A phenylalanine on a loop, flanked by a leucine and a glycine, marks this site on a thioredoxin-dependent peroxiredoxin from Agaricomycetes. Facing it is a helical minibinder of 64 residues. All structures and effects on binding here are a prediction model's estimates, presumably reasonable but not measured.

Target sequence: MARHPLIGQPAPPLSLPGADGETYTFTPGEKGVPVALFFYPKSGSFGCTKEACQFRDALAEKDLFKRTKVDIVGISSDAVDKQKEFVEKQKLTYPVLSDANGEARKAYHVGKGLFGLAETARVTFFVDSKGVVRDVLDTTVNYSAHVKFVTKWLDKLEAEDKKAAETPAAPAEGAAPATSAENAAAPEAPTA

Starting binder: GERRKRRLYRRLRELLIDLGKWSPEVEHEIRFIFPRLWGPKIRRRVEKLIRRLERARAARRAAQ

Folding the sequences together gives this model.
């Protein structure tokens, strides 16, 4: 269980060059949508490629990612040119930002990875739509854990929003006896 | 060059195994670094890491 100091705190603002040549200046959550910030050790490595592509695929294929409008942002210490090469080769569809001077790692308390051989550890921050860091995943063991982490938090936020929108007077109106019977259609795969 | 690089890789792997820090994920990342990013800066970092890991192993043995 990570005890990252930012959990429960506002996400720090960022101003970083992106792989597309633009400067991204923002405070996560300012657009009113959730944000997943994933720090990764090195553009082009096997694990970083798997992680980045899994986020790309989730944005394209998962209804939960589409309806929550979650922003995905990748961050590494690589220079912009190296990141551009990575983004183009892997056809990534979200901003990838260069933290070459280390300001984002400092603000987000992200240490060195791979026993100090990498400037940036593999760490994913989940920021809710109000700009609060809800949780942090810091692990290199399972590259797929980071997309699953974000998926679970998106589910949790959606459930929280649904509960907050309900009035106390009508909790049972959500029962769906007839709709359940109509959903007996074939078990089609939900992935694209 | 190449002999020294191979020796440093083997030593690093040995120490990480001894300290219980070697995994398939760690292996994949280190195998990316050695053939693709090798240079004086990375070599110095690997040498520093090896010295640190040697000290950690020695400290573990002394605490037993």
């Amino acid at each position: 269980m990570a005890r990252h100091p930012l959990i429960g705190q506002p996400a720090p603002p960022l101003s970083l060059p992106g792989a597309d040549g633009e400067t991204y200046t923002f405070t996560p959550g300012e657009k009113g949508v959730p944000v997943a910030l994933f720090f990764y050790p090195k553009s082009g490595s096997f694990g970083c490629t798997k992680e980045a592509c899994q986020f790309r695929d989730a944005l394209a294929e998962k209804d939960l990612f589409k309806r929550t409008k979650v922003d995905i942002v990748g961050i590494s210490s690589d220079a912009v040119d190296k990141q551009k090469e990575f983004v183009e080769k892997q056809k990534l569809t979200y901003p990838v930002l260069s933290d070459a001077n280390g300001e984002a790692r400092k603000a987000y308390h992200v240490g060195k990875g791979l026993f100090g051989l990498a400037e940036t550890a593999r760490v994913t921050f989940f920021v809710d739509s109000k700009g609060v860091v809800r949780d942090v995943l810091d692990t290199t063991v399972n590259y797929s854990a980071h997309v699953k982490f974000v998926t679970k938090w998106l589910d949790k936020l959606e459930a929280e929003d649904k509960k907050a929108a309900e009035t106390p007077a009508a909790p049972a109106e959500g029962a769906a006896p007839a709709t359940s019977a109509e959903n007996a259609a074939a078990p089609e795969a939900p992935t694209a | 060059g190449e002999r020294r690089k191979r020796r440093l890789y083997r030593r690093l792997r040995e120490l990480l195994i001894d300290l219980g820090k070697w995994s398939p994920e760690v292996e994949h990342e280190i195998r990316f670094i050695f053939p693709r990013l090798w240079g004086p800066k990375i070599r110095r970092r690997v040498e520093k890491l090896i010295r640190r890991l040697e000290r950690a192993r020695a400290a573990r043995r002394a605490a037993q």

That phenylalanine is target Phe115, part of a nonpolar stretch from Leu114 to Leu117. The site also includes the target's more polar stretch from Lys42 to Cys48, along with Arg122. Each candidate makes one substitution in the template, meaning the best binder design so far.

Problem. Suppose Glu29Tyr were present. Would the design be predicted to become a poorer binder?

Solution. Yes, a far poorer one. Glu29, in helix 2, hydrogen-bonds to target Ser45 and the Gly47 backbone, rests against Leu114 and forms a salt bridge with Arg122. With tyrosine, no reliable binding arrangement emerges, probably because a bulky neutral ring cannot replace the carboxylate.

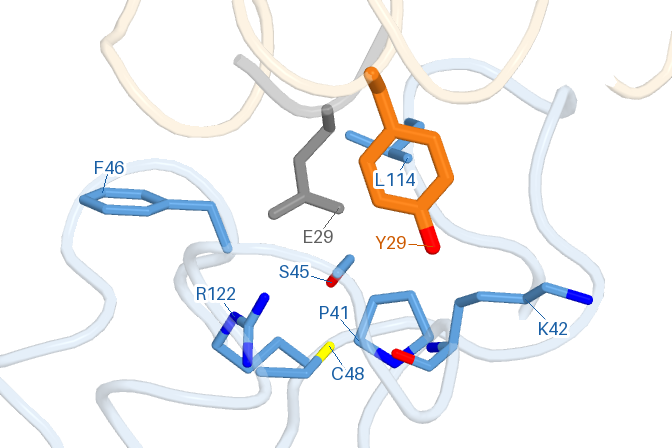
Glu29Tyr, with the old side chain gray, the new one orange, and target residues including Ser45, Leu114 and Arg122 blue. Here and below, any dashes link polar atoms that lie close in one sampled model; a bond that most other predictions lack is treated as absent in the text.

Problem. Where does Val26Gly stand relative to the template in predicted binding?

Solution. Far behind. Val26, in helix 2, lies against target Phe115. Glycine removes that side chain and may also loosen the helix, and the candidate cannot be placed with confidence.

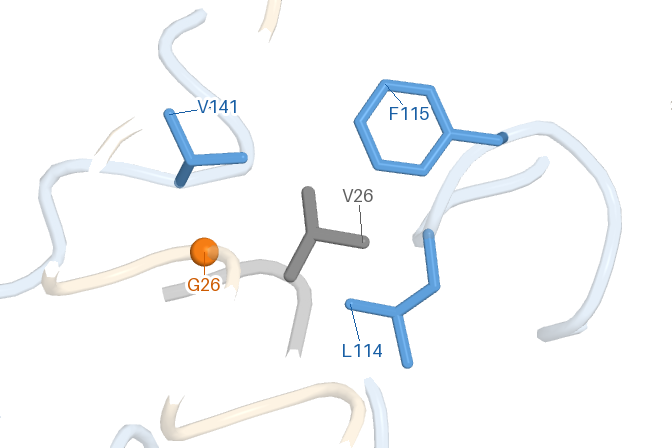
Val26Gly beside target Leu114, Phe115 and Val141.

Problem. Plainly put, does Val26Ser help or harm modelled binding?

Solution. It harms it greatly, again leaving the placement uncertain. Serine and glycine both lack valine's branched hydrocarbon, which suggests that target Phe115 needs a nonpolar partner here.

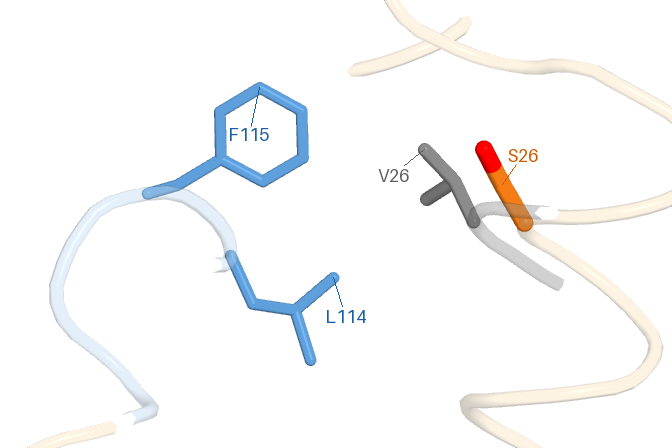
Val26Ser, overlaid on the template's pose, with target Leu114 and Phe115.

Problem. How would His28Tyr change the computed interaction?

Solution. It would weaken it sharply. His28, in helix 2, leans on target Phe46. The larger ring may fit poorly, but there is no trustworthy structure in which to check.

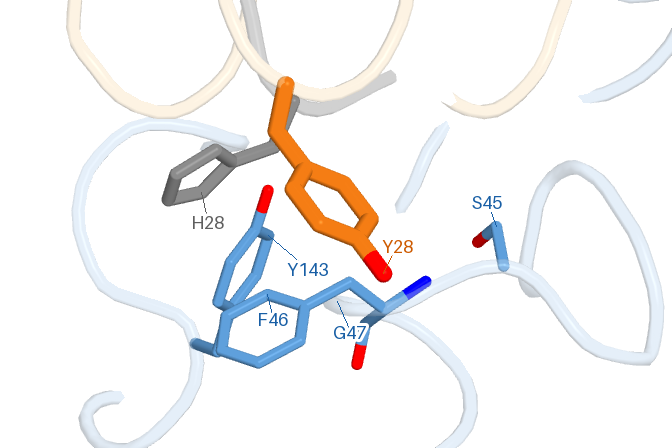
His28Tyr, overlaid on the template's pose, near target Ser45, Phe46 and Tyr143.

Problem. How is Arg45Glu expected to fare against the template?

Solution. About equally. Arg45, in helix 3, hydrogen-bonds to the target's Leu117 backbone and pairs with Glu119. Glutamate only grazes Leu117, and binder Leu37 loses touch with target Lys42. The contacts do not explain why this costs so little. The template stays.

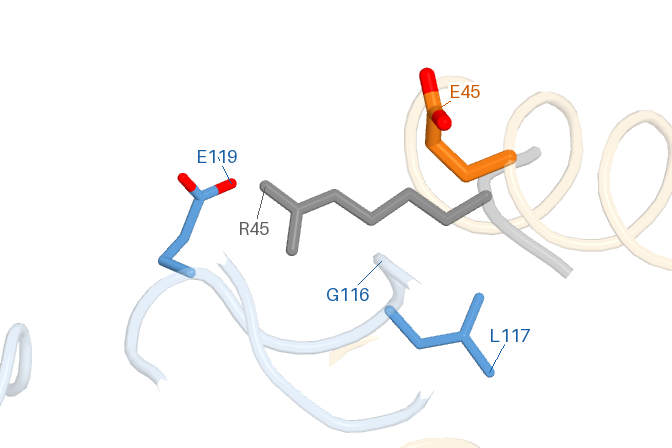
Arg45Glu with target Gly116, Leu117 and Glu119.

Problem. Suppose Pro35Glu were present. Would predicted binding be poorer?

Solution. No, far better. Neither residue at this helix 2 position makes lasting contact with the target, so the gain is presumably indirect. Proline lacks the backbone NH that helices use for hydrogen bonding, and replacing it may steady the helix. The Pro35Glu candidate becomes the template.

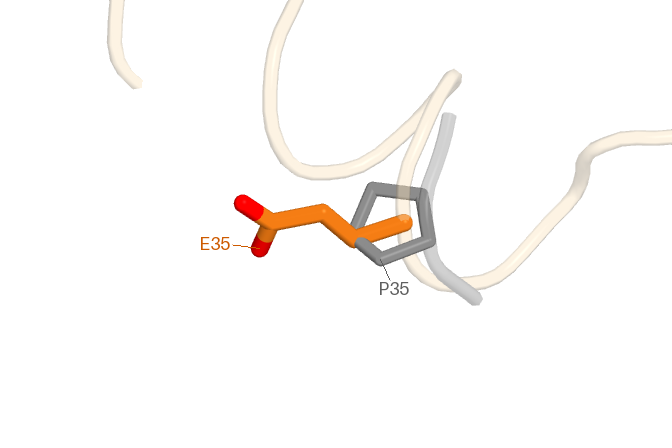
Pro35Glu, with no target residue near enough to draw.

Problem. Where does Ile33Thr stand in modelled binding relative to this template?

Solution. Level with it. Ile33, in helix 2, sits against target Leu114 in this template, while threonine merely brushes it. Binder Arg45 gains a hydrogen bond to the target's Leu117 backbone, perhaps compensating. The substitution is not kept.

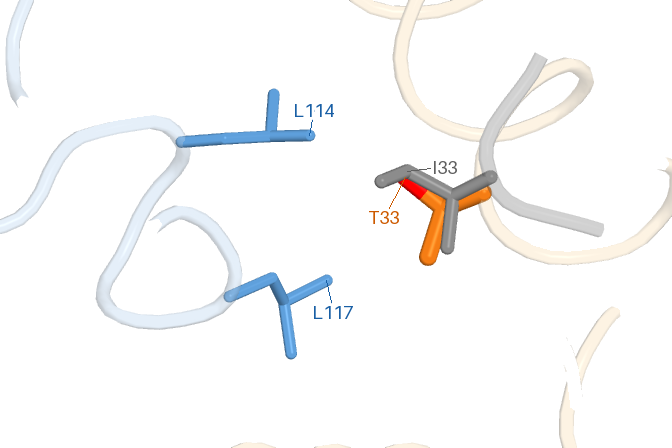
Ile33Thr beside target Leu114 and Leu117.

Problem. Does Ile30Tyr help or harm predicted binding?

Solution. It harms it severely. Ile30, in helix 2, nestles against target Leu114, and the tyrosine candidate finds no convincing pose. A long ring with a polar tip is probably too much for this space.

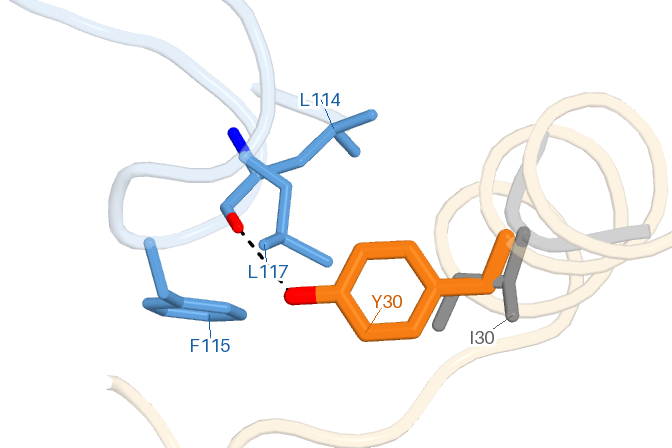
Ile30Tyr with target Leu114, Phe115 and Leu117.

Problem. How would Glu29Asp change the modelled interaction?

Solution. It would weaken it. Aspartate keeps the contact with target Leu114 and the salt bridge to Arg122, but loses the hydrogen bonds to Ser45 and the Gly47 backbone. Being one carbon shorter, it apparently supplies the charge without the reach.

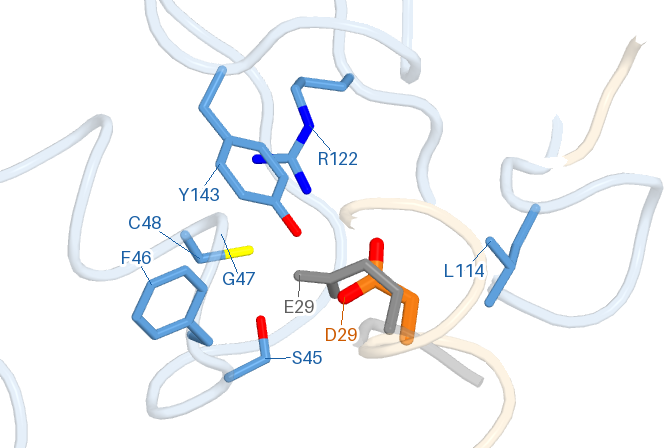
Glu29Asp near target Ser45, Gly47, Leu114 and Arg122.

Problem. How is His28Tyr expected to fare now that the template carries Glu35?

Solution. Far worse again. This time tyrosine is seen touching target Phe46, as histidine does, and Ser45 too. These contacts do not account for the drop, and touching more of the target is evidently no guarantee of improvement.

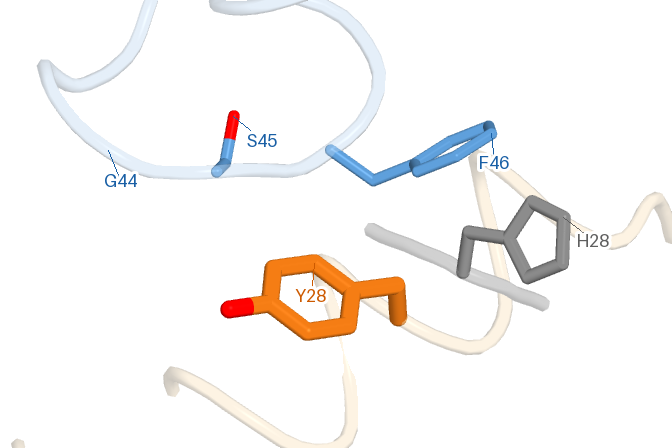
His28Tyr with target Gly44, Ser45 and Phe46.

Problem. Suppose Leu49Val were present. Would the prediction be for a poorer binder?

Solution. No, a better one. In helix 3, leucine meets target Phe115 and Leu117, whereas valine meets Gly116 and Leu117. Binder Ile30 and Arg45 gain packing against target Leu117, and Arg45 hydrogen-bonds to its backbone. The smaller side chain may let this loop settle more snugly.

That seems to outweigh the losses, as binder Glu25 parts from target Tyr143, His28 parts from target Phe46, and Glu29 loses its salt bridge to target Arg122. The template now carries Pro35Glu/Leu49Val.

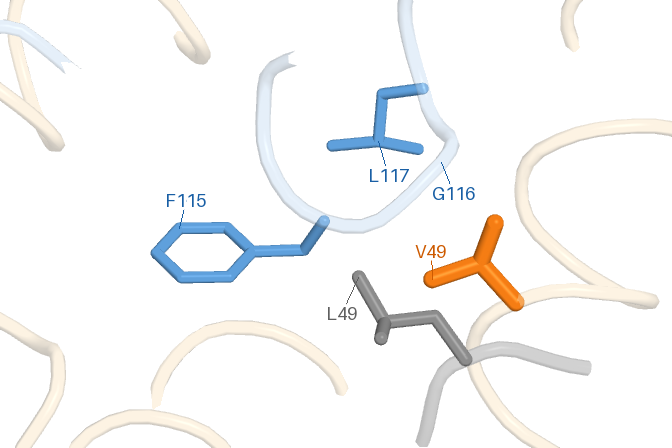
Leu49Val beside target Phe115, Gly116 and Leu117.

Problem. Where does Phe32Tyr stand against the template in computed binding?

Solution. Behind it. Either ring, projecting from helix 2, lies on target Gly44 and Ser45, and binder His28 and Glu29 even recover their lost contacts. The added hydroxyl may be awkward to accommodate, though the contacts show no clear cause.

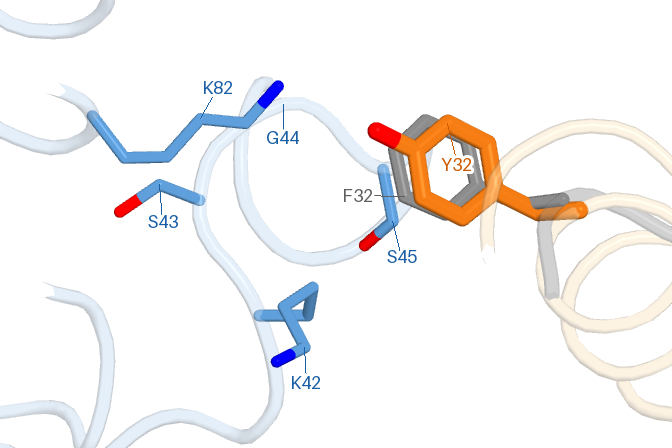
Phe32Tyr near target Lys42, Gly44 and Ser45.

Problem. Put plainly, is Arg45Leu predicted to help or harm binding?

Solution. To harm it. Leucine still touches target Leu117 but gives up the backbone hydrogen bond and the Glu119 salt bridge, while binder Glu25, His28 and Glu29 regain contacts. The polar links may matter in this template, yet glutamate is tolerated in the starting one, so arginine is not always required.

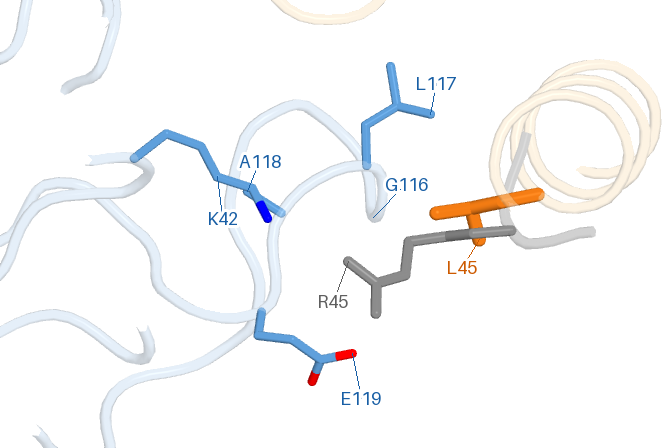
Arg45Leu near target Leu117, Ala118 and Glu119.

Problem. How would Ile33Arg change the predicted interaction?

Solution. It would weaken it. Ile33 now rests on target Leu117, and arginine meets Leu114 instead. Binder Val26 loses target Val141, although Glu25, His28 and Glu29 regain contacts. Since threonine is tolerated in an earlier template, the likely trouble is a long, charged side chain among leucines.

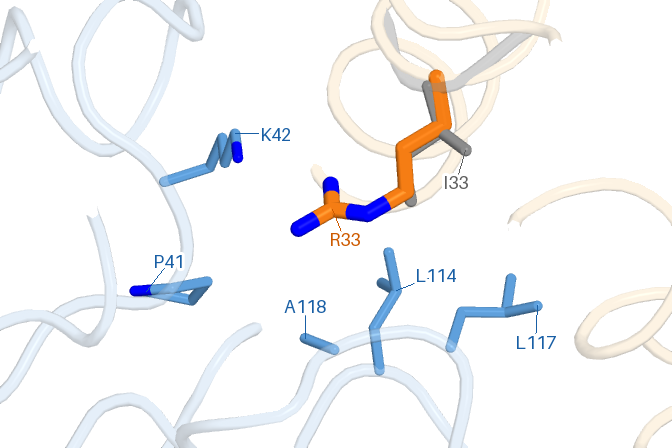
Ile33Arg near target Lys42, Leu114 and Leu117.

Problem. Briefly, how does Leu37Trp fare in modelled binding compared with the template?

Solution. About equally. Leu37, in a loop, touches target Lys42, and tryptophan also reaches Asp78 and Lys82. Binder Phe32 picks up target Lys42, and Glu29 regains its salt bridge. Extra ring surface against charged residues may be worth little. Leucine stays.

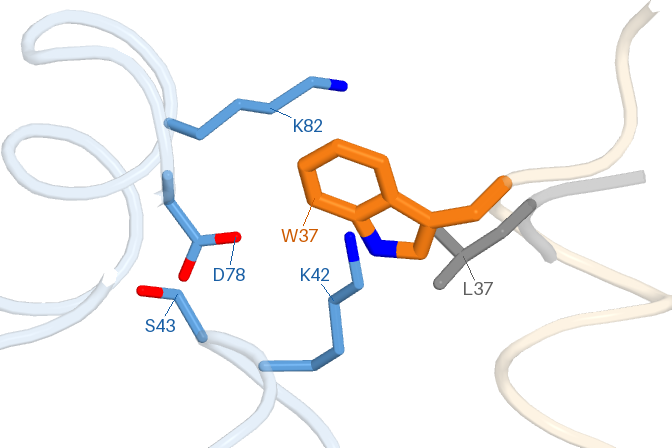
Leu37Trp near target Lys42, Asp78 and Lys82.

Problem. Suppose Leu37Glu were present. Would binding be expected to suffer?

Solution. No, it would be about as good as before. Glutamate trades packing against target Lys42 for salt bridges with Lys42 and Lys82. Such pairs often barely repay the cost of shedding water, which may apply here. The template is unchanged.

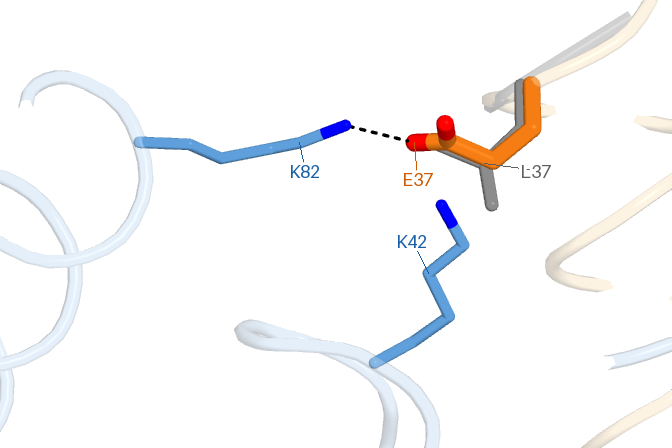
Leu37Glu with target Lys42 and Lys82.

Problem. Where does Leu16Phe stand relative to the template in predicted binding?

Solution. Far behind. Leu16, in helix 1, touches target Phe115, while phenylalanine spreads across Leu114, Phe115 and Leu117. Binder Val26 shifts from target Phe115 and Val141 onto Leu114, which binder Ile30 loses. The ring seems to displace its neighbours, and new contacts between binder Glu25 and target Tyr143 do not make up for it.

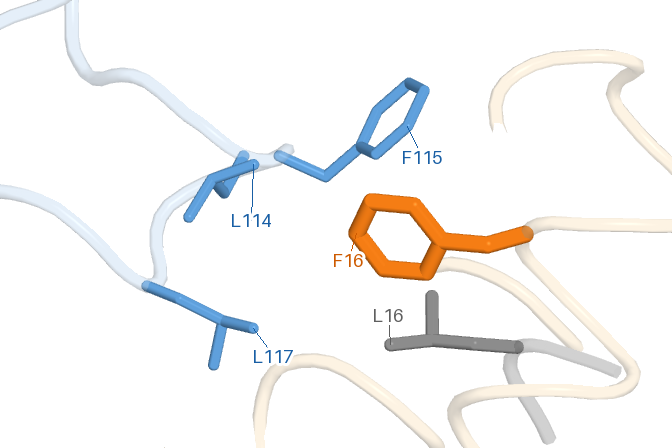
Leu16Phe beside target Leu114, Phe115 and Leu117.

Problem. Does Phe32Leu help or harm computed binding?

Solution. It harms it greatly. Phenylalanine covers target Gly44 and Ser45, whereas leucine scarcely reaches Ser45. Binder Val49 gains target Phe115, and Arg45 loses its packing against target Glu119. Taken with the tyrosine result, this suggests a preference for a flat, wholly nonpolar ring.

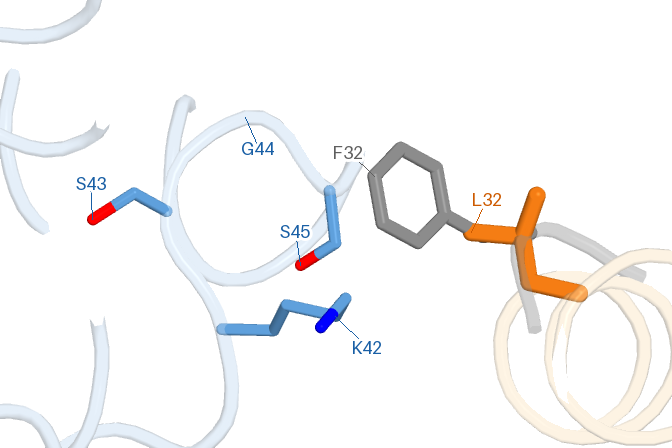
Phe32Leu near target Ser43, Gly44 and Ser45.

The best design overall is Pro35Glu/Leu49Val, which has a confidently modelled interface and is predicted to bind far better than the starting design.

Final sequence: GERRKRRLYRRLRELLIDLGKWSPEVEHEIRFIFERLWGPKIRRRVEKVIRRLERARAARRAAQ

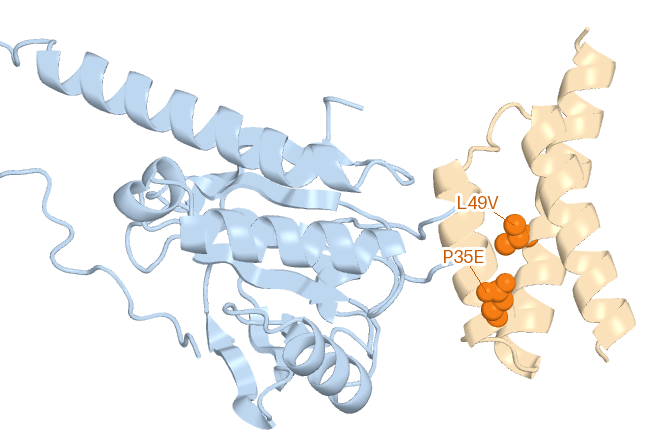
The whole final complex, with the target pale blue, the binder pale orange, and the Pro35Glu/Leu49Val side chains as orange spheres.

The predictions favor a binder that surrounds the target's Leu114 to Leu117 loop with moderately sized aliphatic side chains: Leu16, Val26, Ile30, Ile33, Val49 and the untested Val46. At the target's polar stretch, they favor binder Glu29 for its hydrogen-bonding reach and Phe32 for its flat ring. Away from the contacts, glutamate is much preferred to proline at binder position 35. Arginine does better than leucine at 45, while 37 accepts quite different side chains.

They argue against larger aromatics at binder positions 16, 28 and 30, glycine or serine at 26, aspartate or tyrosine at 29, leucine or tyrosine at 32, and arginine at 33. Overall, they favor a close fit over simply adding contacts.